Stepwise substitutions in a nanobody against EthD

The target is the ethyl tert-butyl ether degradation protein EthD from Stenotrophomonas chelatiphaga.

Target sequence: MLVSYAGRLGDRFDREYYMTRHIPMVEEAWMPLGLQSTDVLFSANGDQEIAAVCLCKFKTEGAMHAALSAPETVAIMSDIERFTDIAPTRRILAGP

Starting nanobody, numbered sequentially along the chain: QVQLVESGGGSVQAGGSLRLSCAASGVTSGITAMGWFRQAPGKQREFVAAINSASGSTYYADSVKGRFTITRDNAKNTMYLQMDSLKPEDTAVYYCNALAWSEDGLLDEYWGQGTQVTVSS

The two are predicted to dock like this:
Amino acid sequence: MLVSYAGRLGDRFDREYYMTRHIPMVEEAWMPLGLQSTDVLFSANGDQEIAAVCLCKFKTEGAMHAALSAPETVAIMSDIERFTDIAPTRRILAGP
Amino acid sequence: QVQLVESGGGSVQAGGSLRLSCAASGVTSGITAMGWFRQAPGKQREFVAAINSASGSTYYADSVKGRFTITRDNAKNTMYLQMDSLKPEDTAVYYCNALAWSEDGLLDEYWGQGTQVTVSS
């Protein structure tokens, strides 16, 4: 699952909170449910119209759906406002 | 669209109890989880409790564990929050939240309008 925060340089995105608070919350909740890795990238130069992306890799598509429906996901979704005003987009991608 | 309506808020003295309800209507078949949040004046909205629609698995904030109980009546598409041993610090507007599948298999978030809970010392 690819999570994208589309935004410009001036948009609020707290990178420190994201890496030190939000991502650990996601990993704690979803790793028991089949999350394998979170790969985070930030915009390198500020004019790319992307604030951040996270590739959330799951063992199976079934594991991803189980994680998204978990009660902890209610808390994860609401934590977004603590680091950004950007609404995330989510895309389901298949590996090779 | 999912629509959420909270009820059961009110005023109570410390040590008392209240039961909040959240009725879901509209396109409810895709709801995966529901939860409660609260916001005190001048504070950020904070997570209280959540429940999985299928399994009934629950998750609580540490501040309410042992005092609050979340339940769901699937037949009525209604979620409840039993709040016992209420403290003045529990005073807030309580919001119902739901997560539901969209047509593209992604997850959408829905909010109710809120219900006031006031706990007097």

All structures and binding outcomes here are computed predictions, with no laboratory measurement behind them.

The first step changes the nanobody's alanine 50 to lysine in CDR2, and leucine 106 to phenylalanine and leucine 107 to histidine in CDR3. Together they are predicted to destabilize the complex severely. In the starting design, Ala50 sits against the target's Pro71 and Val74, Leu106 against Arg90, and Leu107 against Leu68 and Met77. The variant has no reliable pose. A long, charged lysine may fit poorly in alanine's nonpolar spot, but its effect cannot be separated from the others. The starting design remains the template, the best design so far, on which the next step builds.

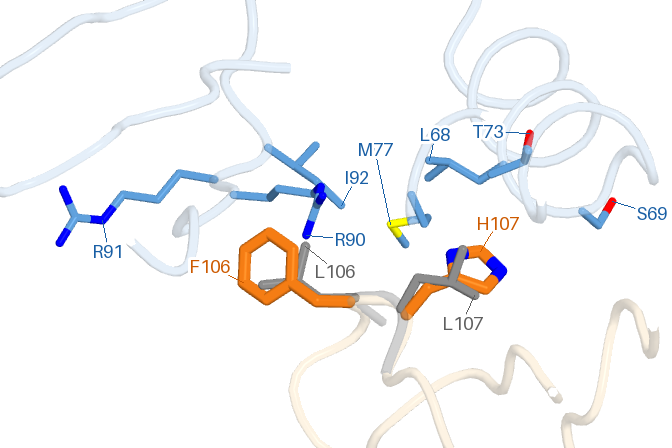
Leucine 107 to histidine and leucine 106 to phenylalanine, overlaid on the template's pose near the target's Leu68, Met77 and Arg90, with old side chains gray, new ones orange and target residues blue. Dashes in these pictures mark polar contacts in a single prediction; the text follows the consensus of the predictions, so the two can differ.

Changing leucine 99 to asparagine in CDR3 is predicted to be strongly beneficial. The leucine lies against Thr73, Val74 and Met77 on a target helix, and asparagine keeps only the Val74 and Met77 contacts. The nanobody's Ser57 and Leu106 also ease away from the target's Pro71 and Arg90. These losses do not explain the gain, which shows that more contact is not always better. Asn99 enters the template.

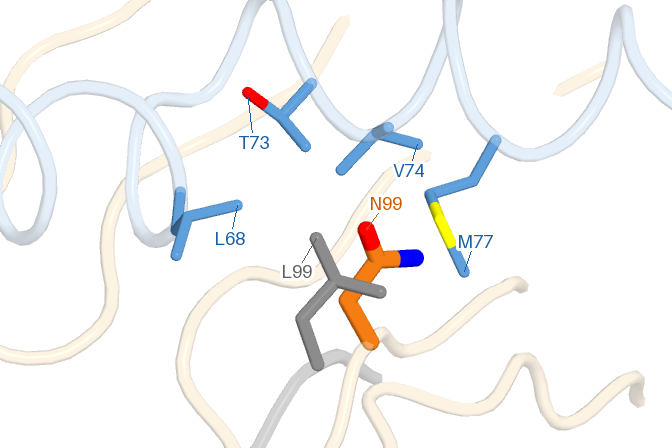
Leucine 99 to asparagine, beside the target's Thr73, Val74 and Met77.

The next step combines isoleucine 51 to tryptophan, threonine 58 to phenylalanine and leucine 107 to tyrosine, and is predicted to be highly deleterious. Ile51 and Thr58 in CDR2 only graze the target's Pro71, while Leu107 rests on Met77. No dependable pose emerges with the aromatic replacements. Position 51 usually points into a nanobody's own core, so tryptophan might distort the loop, but no single substitution can be blamed.

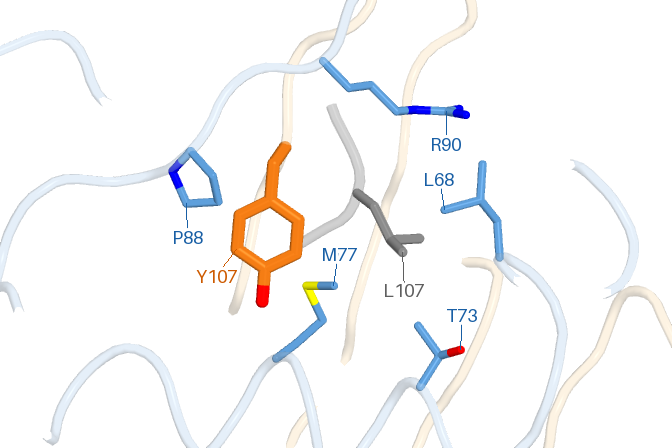
Leucine 107 to tyrosine, near the target's Leu68, Met77 and Arg90.

Tryptophan 101 to phenylalanine, in CDR3, is predicted to be neutral. Either ring lies against the target's Leu68, suggesting that this contact does not need the larger indole. The template keeps Trp101.

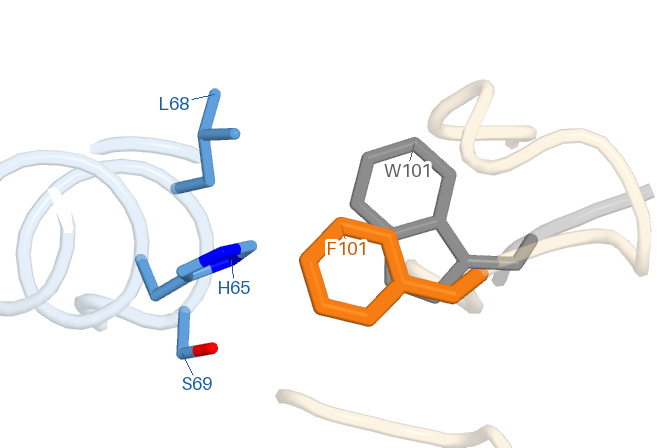
Tryptophan 101 to phenylalanine, with the target's His65, Leu68 and Ser69.

Threonine 32 to asparagine in CDR1, together with asparagine 99 to lysine and leucine 107 to isoleucine, is predicted to destabilize the complex greatly. In the template, Thr32 touches the target's Ser69, Asn99 touches Val74 and Met77, and Leu107 also meets Met77. The variant cannot be placed with confidence. Burying a lysine charge against nonpolar residues is one plausible cost, though the other changes may matter too. None is kept.

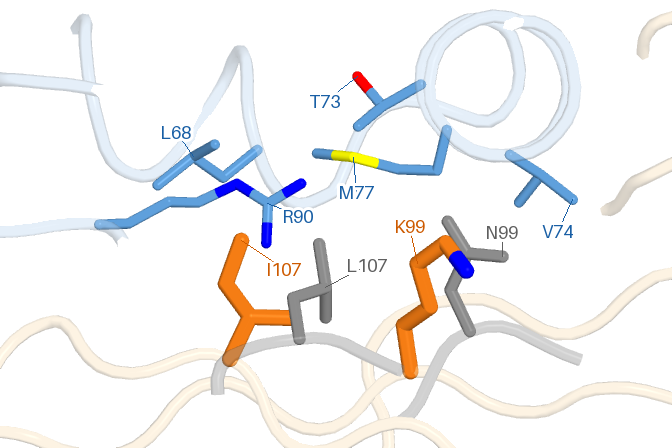
Leucine 107 to isoleucine and asparagine 99 to lysine, near the target's Leu68, Val74 and Met77.

A step within CDR3 takes asparagine 99 to valine, leucine 106 to tyrosine and glutamate 109 to leucine. The set is predicted to be deleterious. Valine retains the contacts with the target's Val74 and Met77, and neither residue at 106 engages the target steadily. Leu109 touches Met77 and Ser78, but cannot make glutamate's hydrogen bond to the Ser78 backbone. In the framework, Asn97 gains a hydrogen bond to Ser78 while Phe47 loses the target's Val74. Making this face greasier does not appear to help, and the template stands.

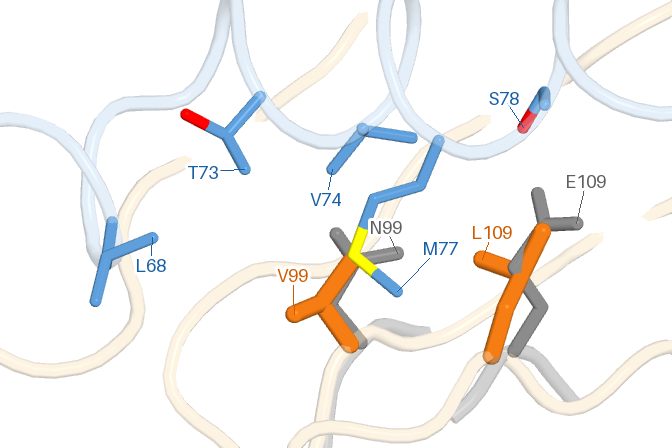
Asparagine 99 to valine and glutamate 109 to leucine, along the target's Val74, Met77 and Ser78.

On its own, serine 57 to asparagine in CDR2 is predicted to be severely deleterious. Ser57 merely brushes the target's Pro71, yet the variant has no trustworthy pose. So light a contact does not account for the result, although the larger amide might crowd the proline or alter the loop. Ser57 stays.

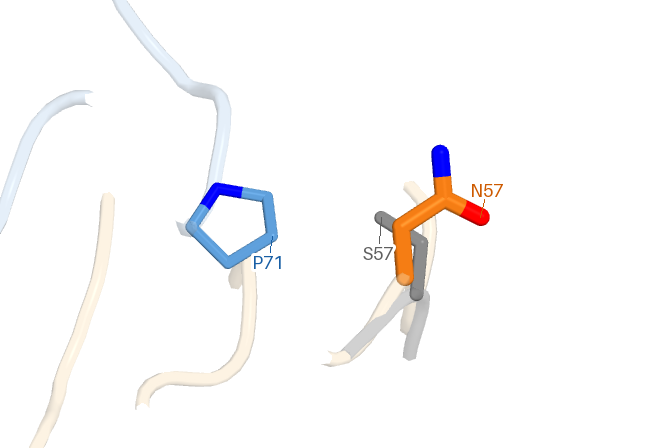
Serine 57 to asparagine, overlaid on the template's pose beside the target's Pro71.

Substituting leucine 107 to phenylalanine is predicted to stabilize the complex. Where leucine rests only on the target's Met77, the ring reaches Leu68 as well, and the backbone at 107 forms a hydrogen bond to Arg90. The nanobody's Asn99 also gains a hydrogen bond to the backbone of the target's Val74. A broad nonpolar side chain probably fills the space between Leu68 and Met77 better and helps seat the loop. Phe107 joins Asn99 in the template.

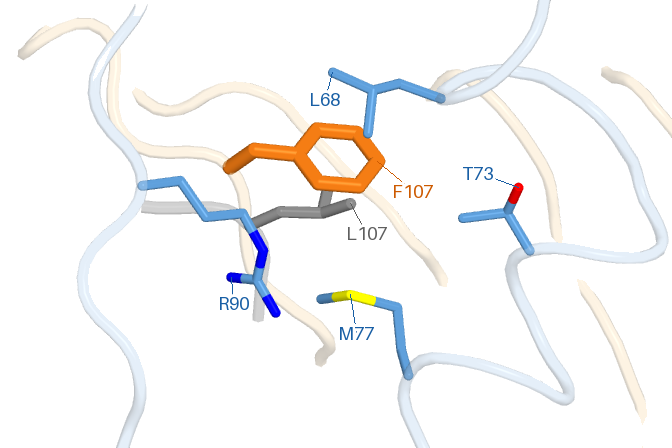
Leucine 107 to phenylalanine, among the target's Leu68, Thr73, Met77 and Arg90.

With glycine 35 to tyrosine in CDR1, and isoleucine 51 to phenylalanine and serine 57 to alanine in CDR2, the design is predicted to be much less stable as a complex. Gly35 lies just within reach of the target's Val74, and the other two skim Pro71. The variant yields no convincing pose. Slight contact need not mean spare room, and a ring in place of glycine could obstruct the target helix. That remains a guess, and all three are dropped.

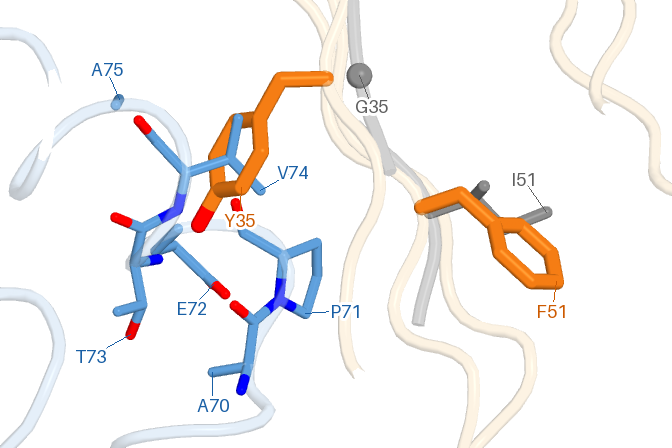
Glycine 35 to tyrosine and isoleucine 51 to phenylalanine, overlaid on the template's pose near the target's Pro71 and Val74.

Phenylalanine 107 to aspartate is predicted to destabilize the complex sharply. The template's ring covers the target's Leu68 and Met77, whereas the aspartate variant has no well-defined pose. The target's Arg90 is nearby, but its positive charge apparently cannot make up for losing the ring and putting a carboxylate on a nonpolar patch. Phe107 is retained.

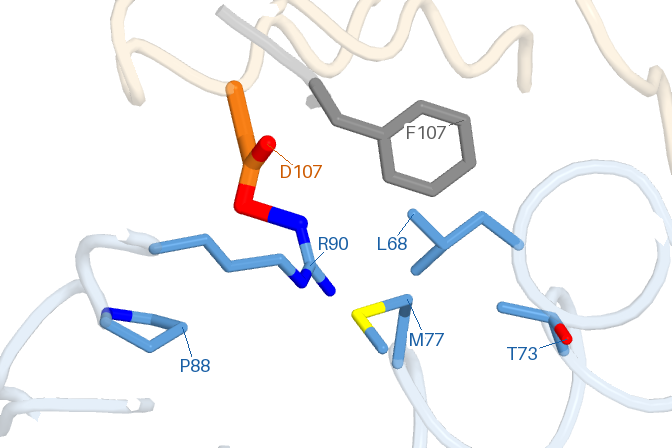
Phenylalanine 107 to aspartate, near the target's Leu68, Met77 and Arg90.

Next comes tryptophan 101 to isoleucine, which is predicted to be strongly deleterious. Isoleucine keeps the contact with the target's Leu68 and adds Ile92. The nanobody's Gly105 forms a backbone hydrogen bond with Ile92, Thr32 bonds to the Leu68 backbone, and Asn52 settles against Ser69. However, Asn99 loses its hold on the target's Val74, and the framework's Arg45 loses its backbone hydrogen bond to Arg82. The nanobody seems to gain at one end of the interface at the expense of the other. The template is unchanged.

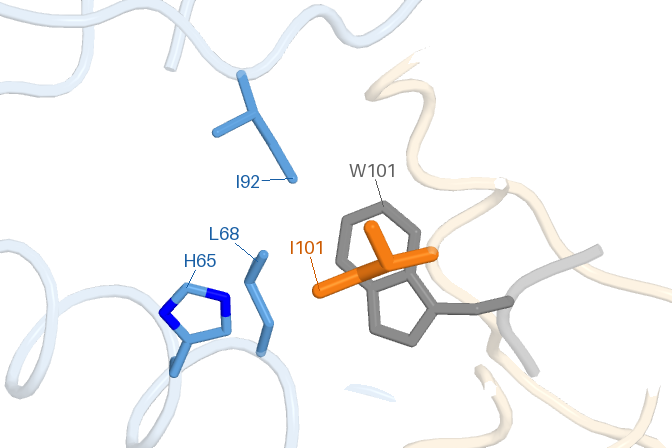
Tryptophan 101 to isoleucine, with the target's His65, Leu68 and Ile92.

Alanine 54 to threonine, in CDR2, is predicted to have a neutral effect. Neither residue makes lasting contact with the target, so the added hydroxyl and methyl presumably have nothing to engage. Ala54 remains.

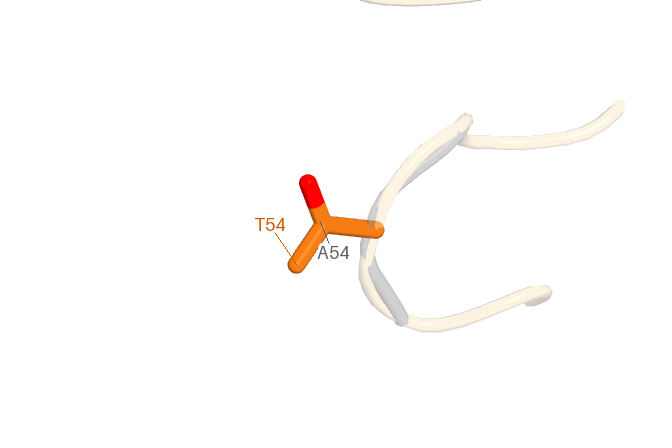
Alanine 54 to threonine, with no target residue near enough to be drawn.

When CDR2 changes from asparagine 52 to serine, the effect is predicted to be neutral. The shorter polar side chain preserves the hydrogen bond to the backbone of the target's Ser69, and the nanobody's Ser57 now rests on Pro71. Either residue seems able to supply the bond, and the template keeps Asn52.

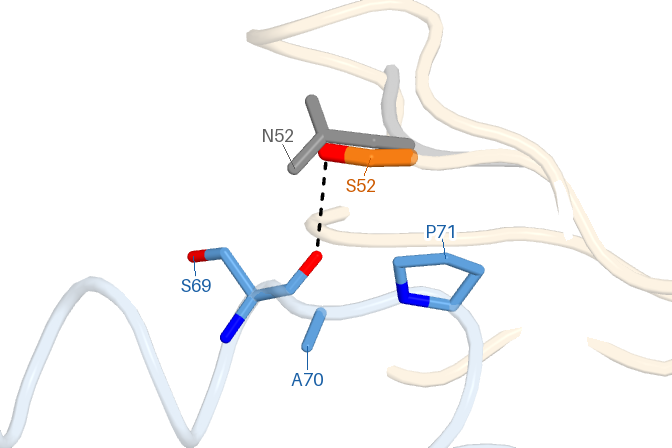
Asparagine 52 to serine, beside the target's Ser69, Ala70 and Pro71.

Threonine 32 to tyrosine is predicted to destabilize the complex substantially. The small threonine fits against the target's Ser69, while the tyrosine variant gives no reliable pose. There is probably too little room for a ring between CDR1 and the target, and the substitution is discarded.

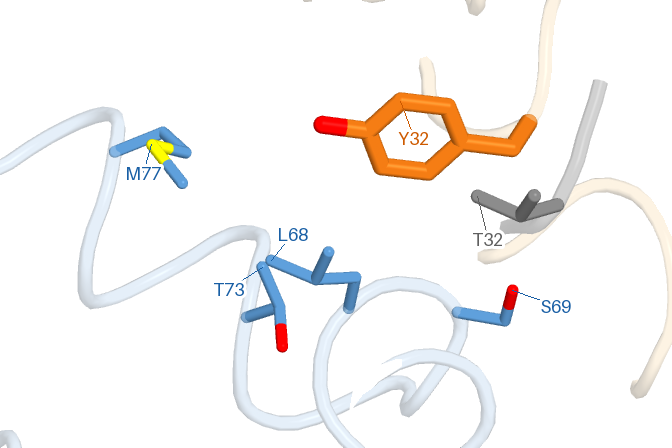
Threonine 32 to tyrosine, near the target's Leu68, Ser69 and Thr73.

For asparagine 99 to alanine, the outcome is predicted to be highly deleterious. Asn99 both touches the target's Val74 and hydrogen bonds to its backbone. A methyl group cannot supply that bond, and the variant's placement becomes uncertain. Since both the leucine and the alanine designs fare much worse than their asparagine counterparts, the position appears to favor a compact polar amide over simple bulk or smallness. Asn99 stays.

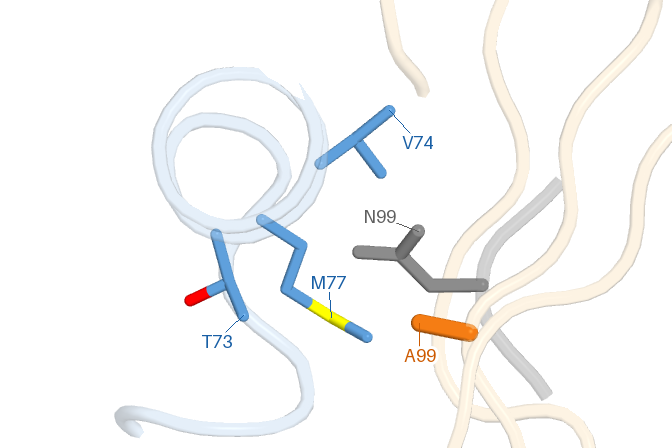
Asparagine 99 to alanine, facing the target's Thr73, Val74 and Met77.

Threonine 58 to tyrosine, phenylalanine 107 to tyrosine and glutamate 109 to valine are jointly predicted to destabilize the complex greatly. Position 58 still only grazes the target's Pro71, and 109 still meets Met77. Tyr107 keeps phenylalanine's contacts, adds a hydrogen bond to the Leu68 backbone and leans on Arg90, while Asn99 loses its bond to the target's Val74. The contacts hardly explain so large a decline. Burying the new hydroxyl or removing the glutamate could contribute, and the set is not adopted.

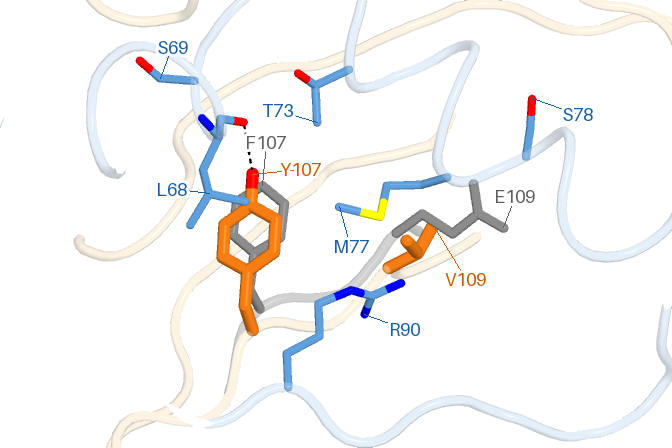
Phenylalanine 107 to tyrosine and glutamate 109 to valine, near the target's Leu68, Met77 and Arg90.

The substitution of threonine 32 to serine is predicted to be deleterious. Serine still touches the target's Ser69, but the nanobody's Asn99 no longer bonds to the Val74 backbone. Threonine's methyl group may help hold the neighboring loops in position. With both a smaller and a larger residue faring worse, Thr32 looks well sized, and it is kept.

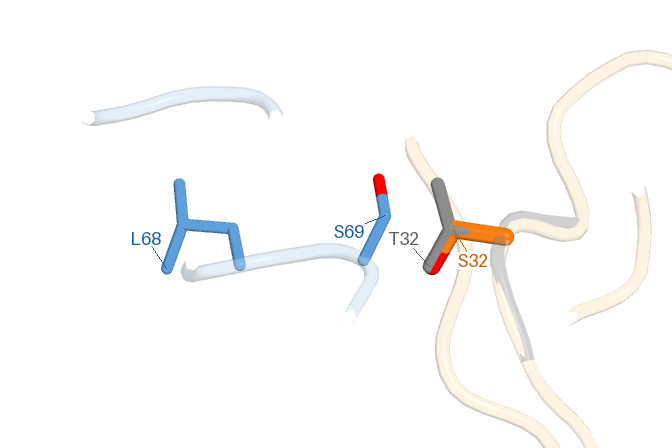
Threonine 32 to serine, with the target's Leu68 and Ser69.

Another step brings together asparagine 52 to serine, tryptophan 101 to isoleucine and, in CDR3, glycine 105 to aspartate. The combination is predicted to stabilize the complex, and all three enter the template. Ser52 maintains the bond to the target's Ser69 backbone, and Ile101 spans Leu68 and Ile92. Where Gly105 has no steady contact, Asp105 pairs backbone to backbone with Ile92. The nanobody's Thr32 bonds to the Leu68 backbone, Ser57 meets Pro71 and Leu106 meets Arg91, although Asn99 gives up its hydrogen bond to Val74.

Alone, Ser52 is predicted to be neutral and Ile101 strongly deleterious, so context matters. This time the nanobody gains the Ile92 contacts while keeping the bond from Arg45 to the target's Arg82 and the packing of Asn99 on Val74. Aspartate may favor a suitable loop shape, but it is never tested alone, and glycine makes the same backbone bond in the variant with Ile101 only. The credit belongs to the set.

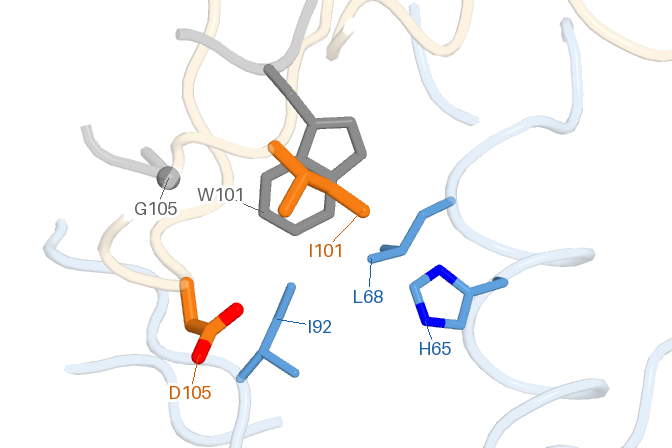
Tryptophan 101 to isoleucine and glycine 105 to aspartate, near the target's His65, Leu68 and Ile92.

Isoleucine 101 to leucine is predicted to be neutral. Leucine keeps the contact with the target's Ile92 but lets go of Leu68, while the nanobody's Asp105 comes to rest against Ile92. The loss and gain may roughly cancel, and the template keeps Ile101.

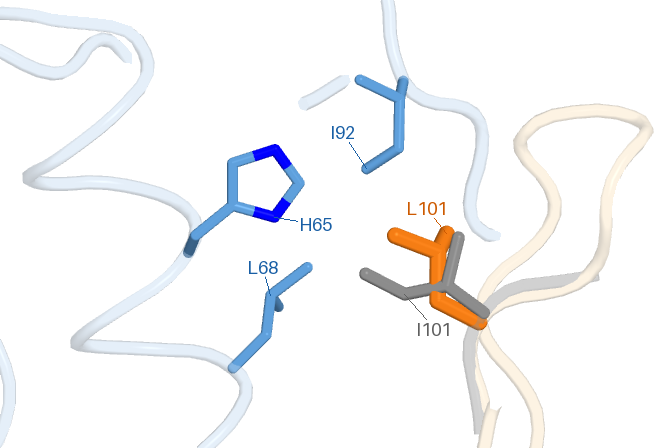
Isoleucine 101 to leucine, with the target's His65, Leu68 and Ile92.

The best design overall carries Ser52, Asn99, Ile101, Asp105 and Phe107. It has a confidently modelled interface and is predicted to form a much more stable complex than the starting nanobody.

Final sequence: QVQLVESGGGSVQAGGSLRLSCAASGVTSGITAMGWFRQAPGKQREFVAAISSASGSTYYADSVKGRFTITRDNAKNTMYLQMDSLKPEDTAVYYCNANAISEDDLFDEYWGQGTQVTVSS

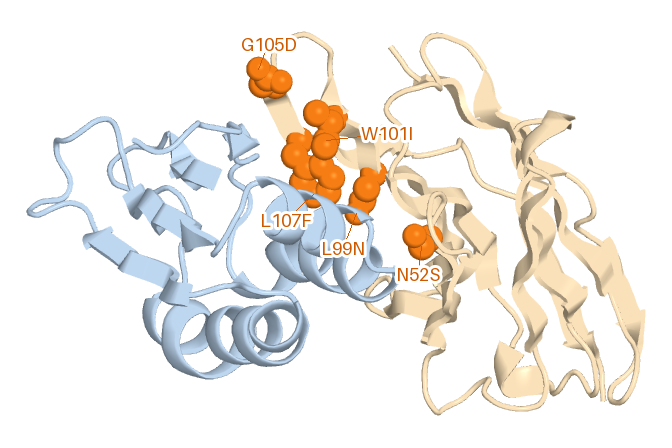
The whole final complex, with the target pale blue, the nanobody pale orange and the side chains that differ from the start as orange spheres.

The predictions favor a binder that covers the target's helical surface from Leu68 to Arg82 and reaches the neighboring Arg90 to Ile92. In CDR3, they favor phenylalanine at 107, which in the final model lies among the target's Met1, Leu68, Thr73, Met77 and Arg90, and asparagine at 99 against Val74. Isoleucine or leucine at 101 suits the target's Ile92 when accompanied by Ser52 and Asp105, and the backbone at 105 and 107 pairs with that of Ile92 and Arg90.

Near the target's Ser69 and Pro71, compact residues are favored: threonine at 32, a small hydrogen bond donor at 52, and the original Ala50 and Ser57. The nanobody's Phe37 and Phe47 cover the target's Val74, Tyr59 covers Pro71, Glu109 meets Met77, and Arg45 forms a salt bridge with Glu81 and a backbone bond to Arg82. Of these five, only 109 is varied, and never alone.

The predictions argue against aspartate at 107, leucine or alanine at 99, tyrosine or serine at 32, asparagine at 57, and isoleucine at 101 without its companions. They also disfavor the combinations that put large rings at lightly touching positions, and they do not reward new contacts that come at the cost of the rest of the interface.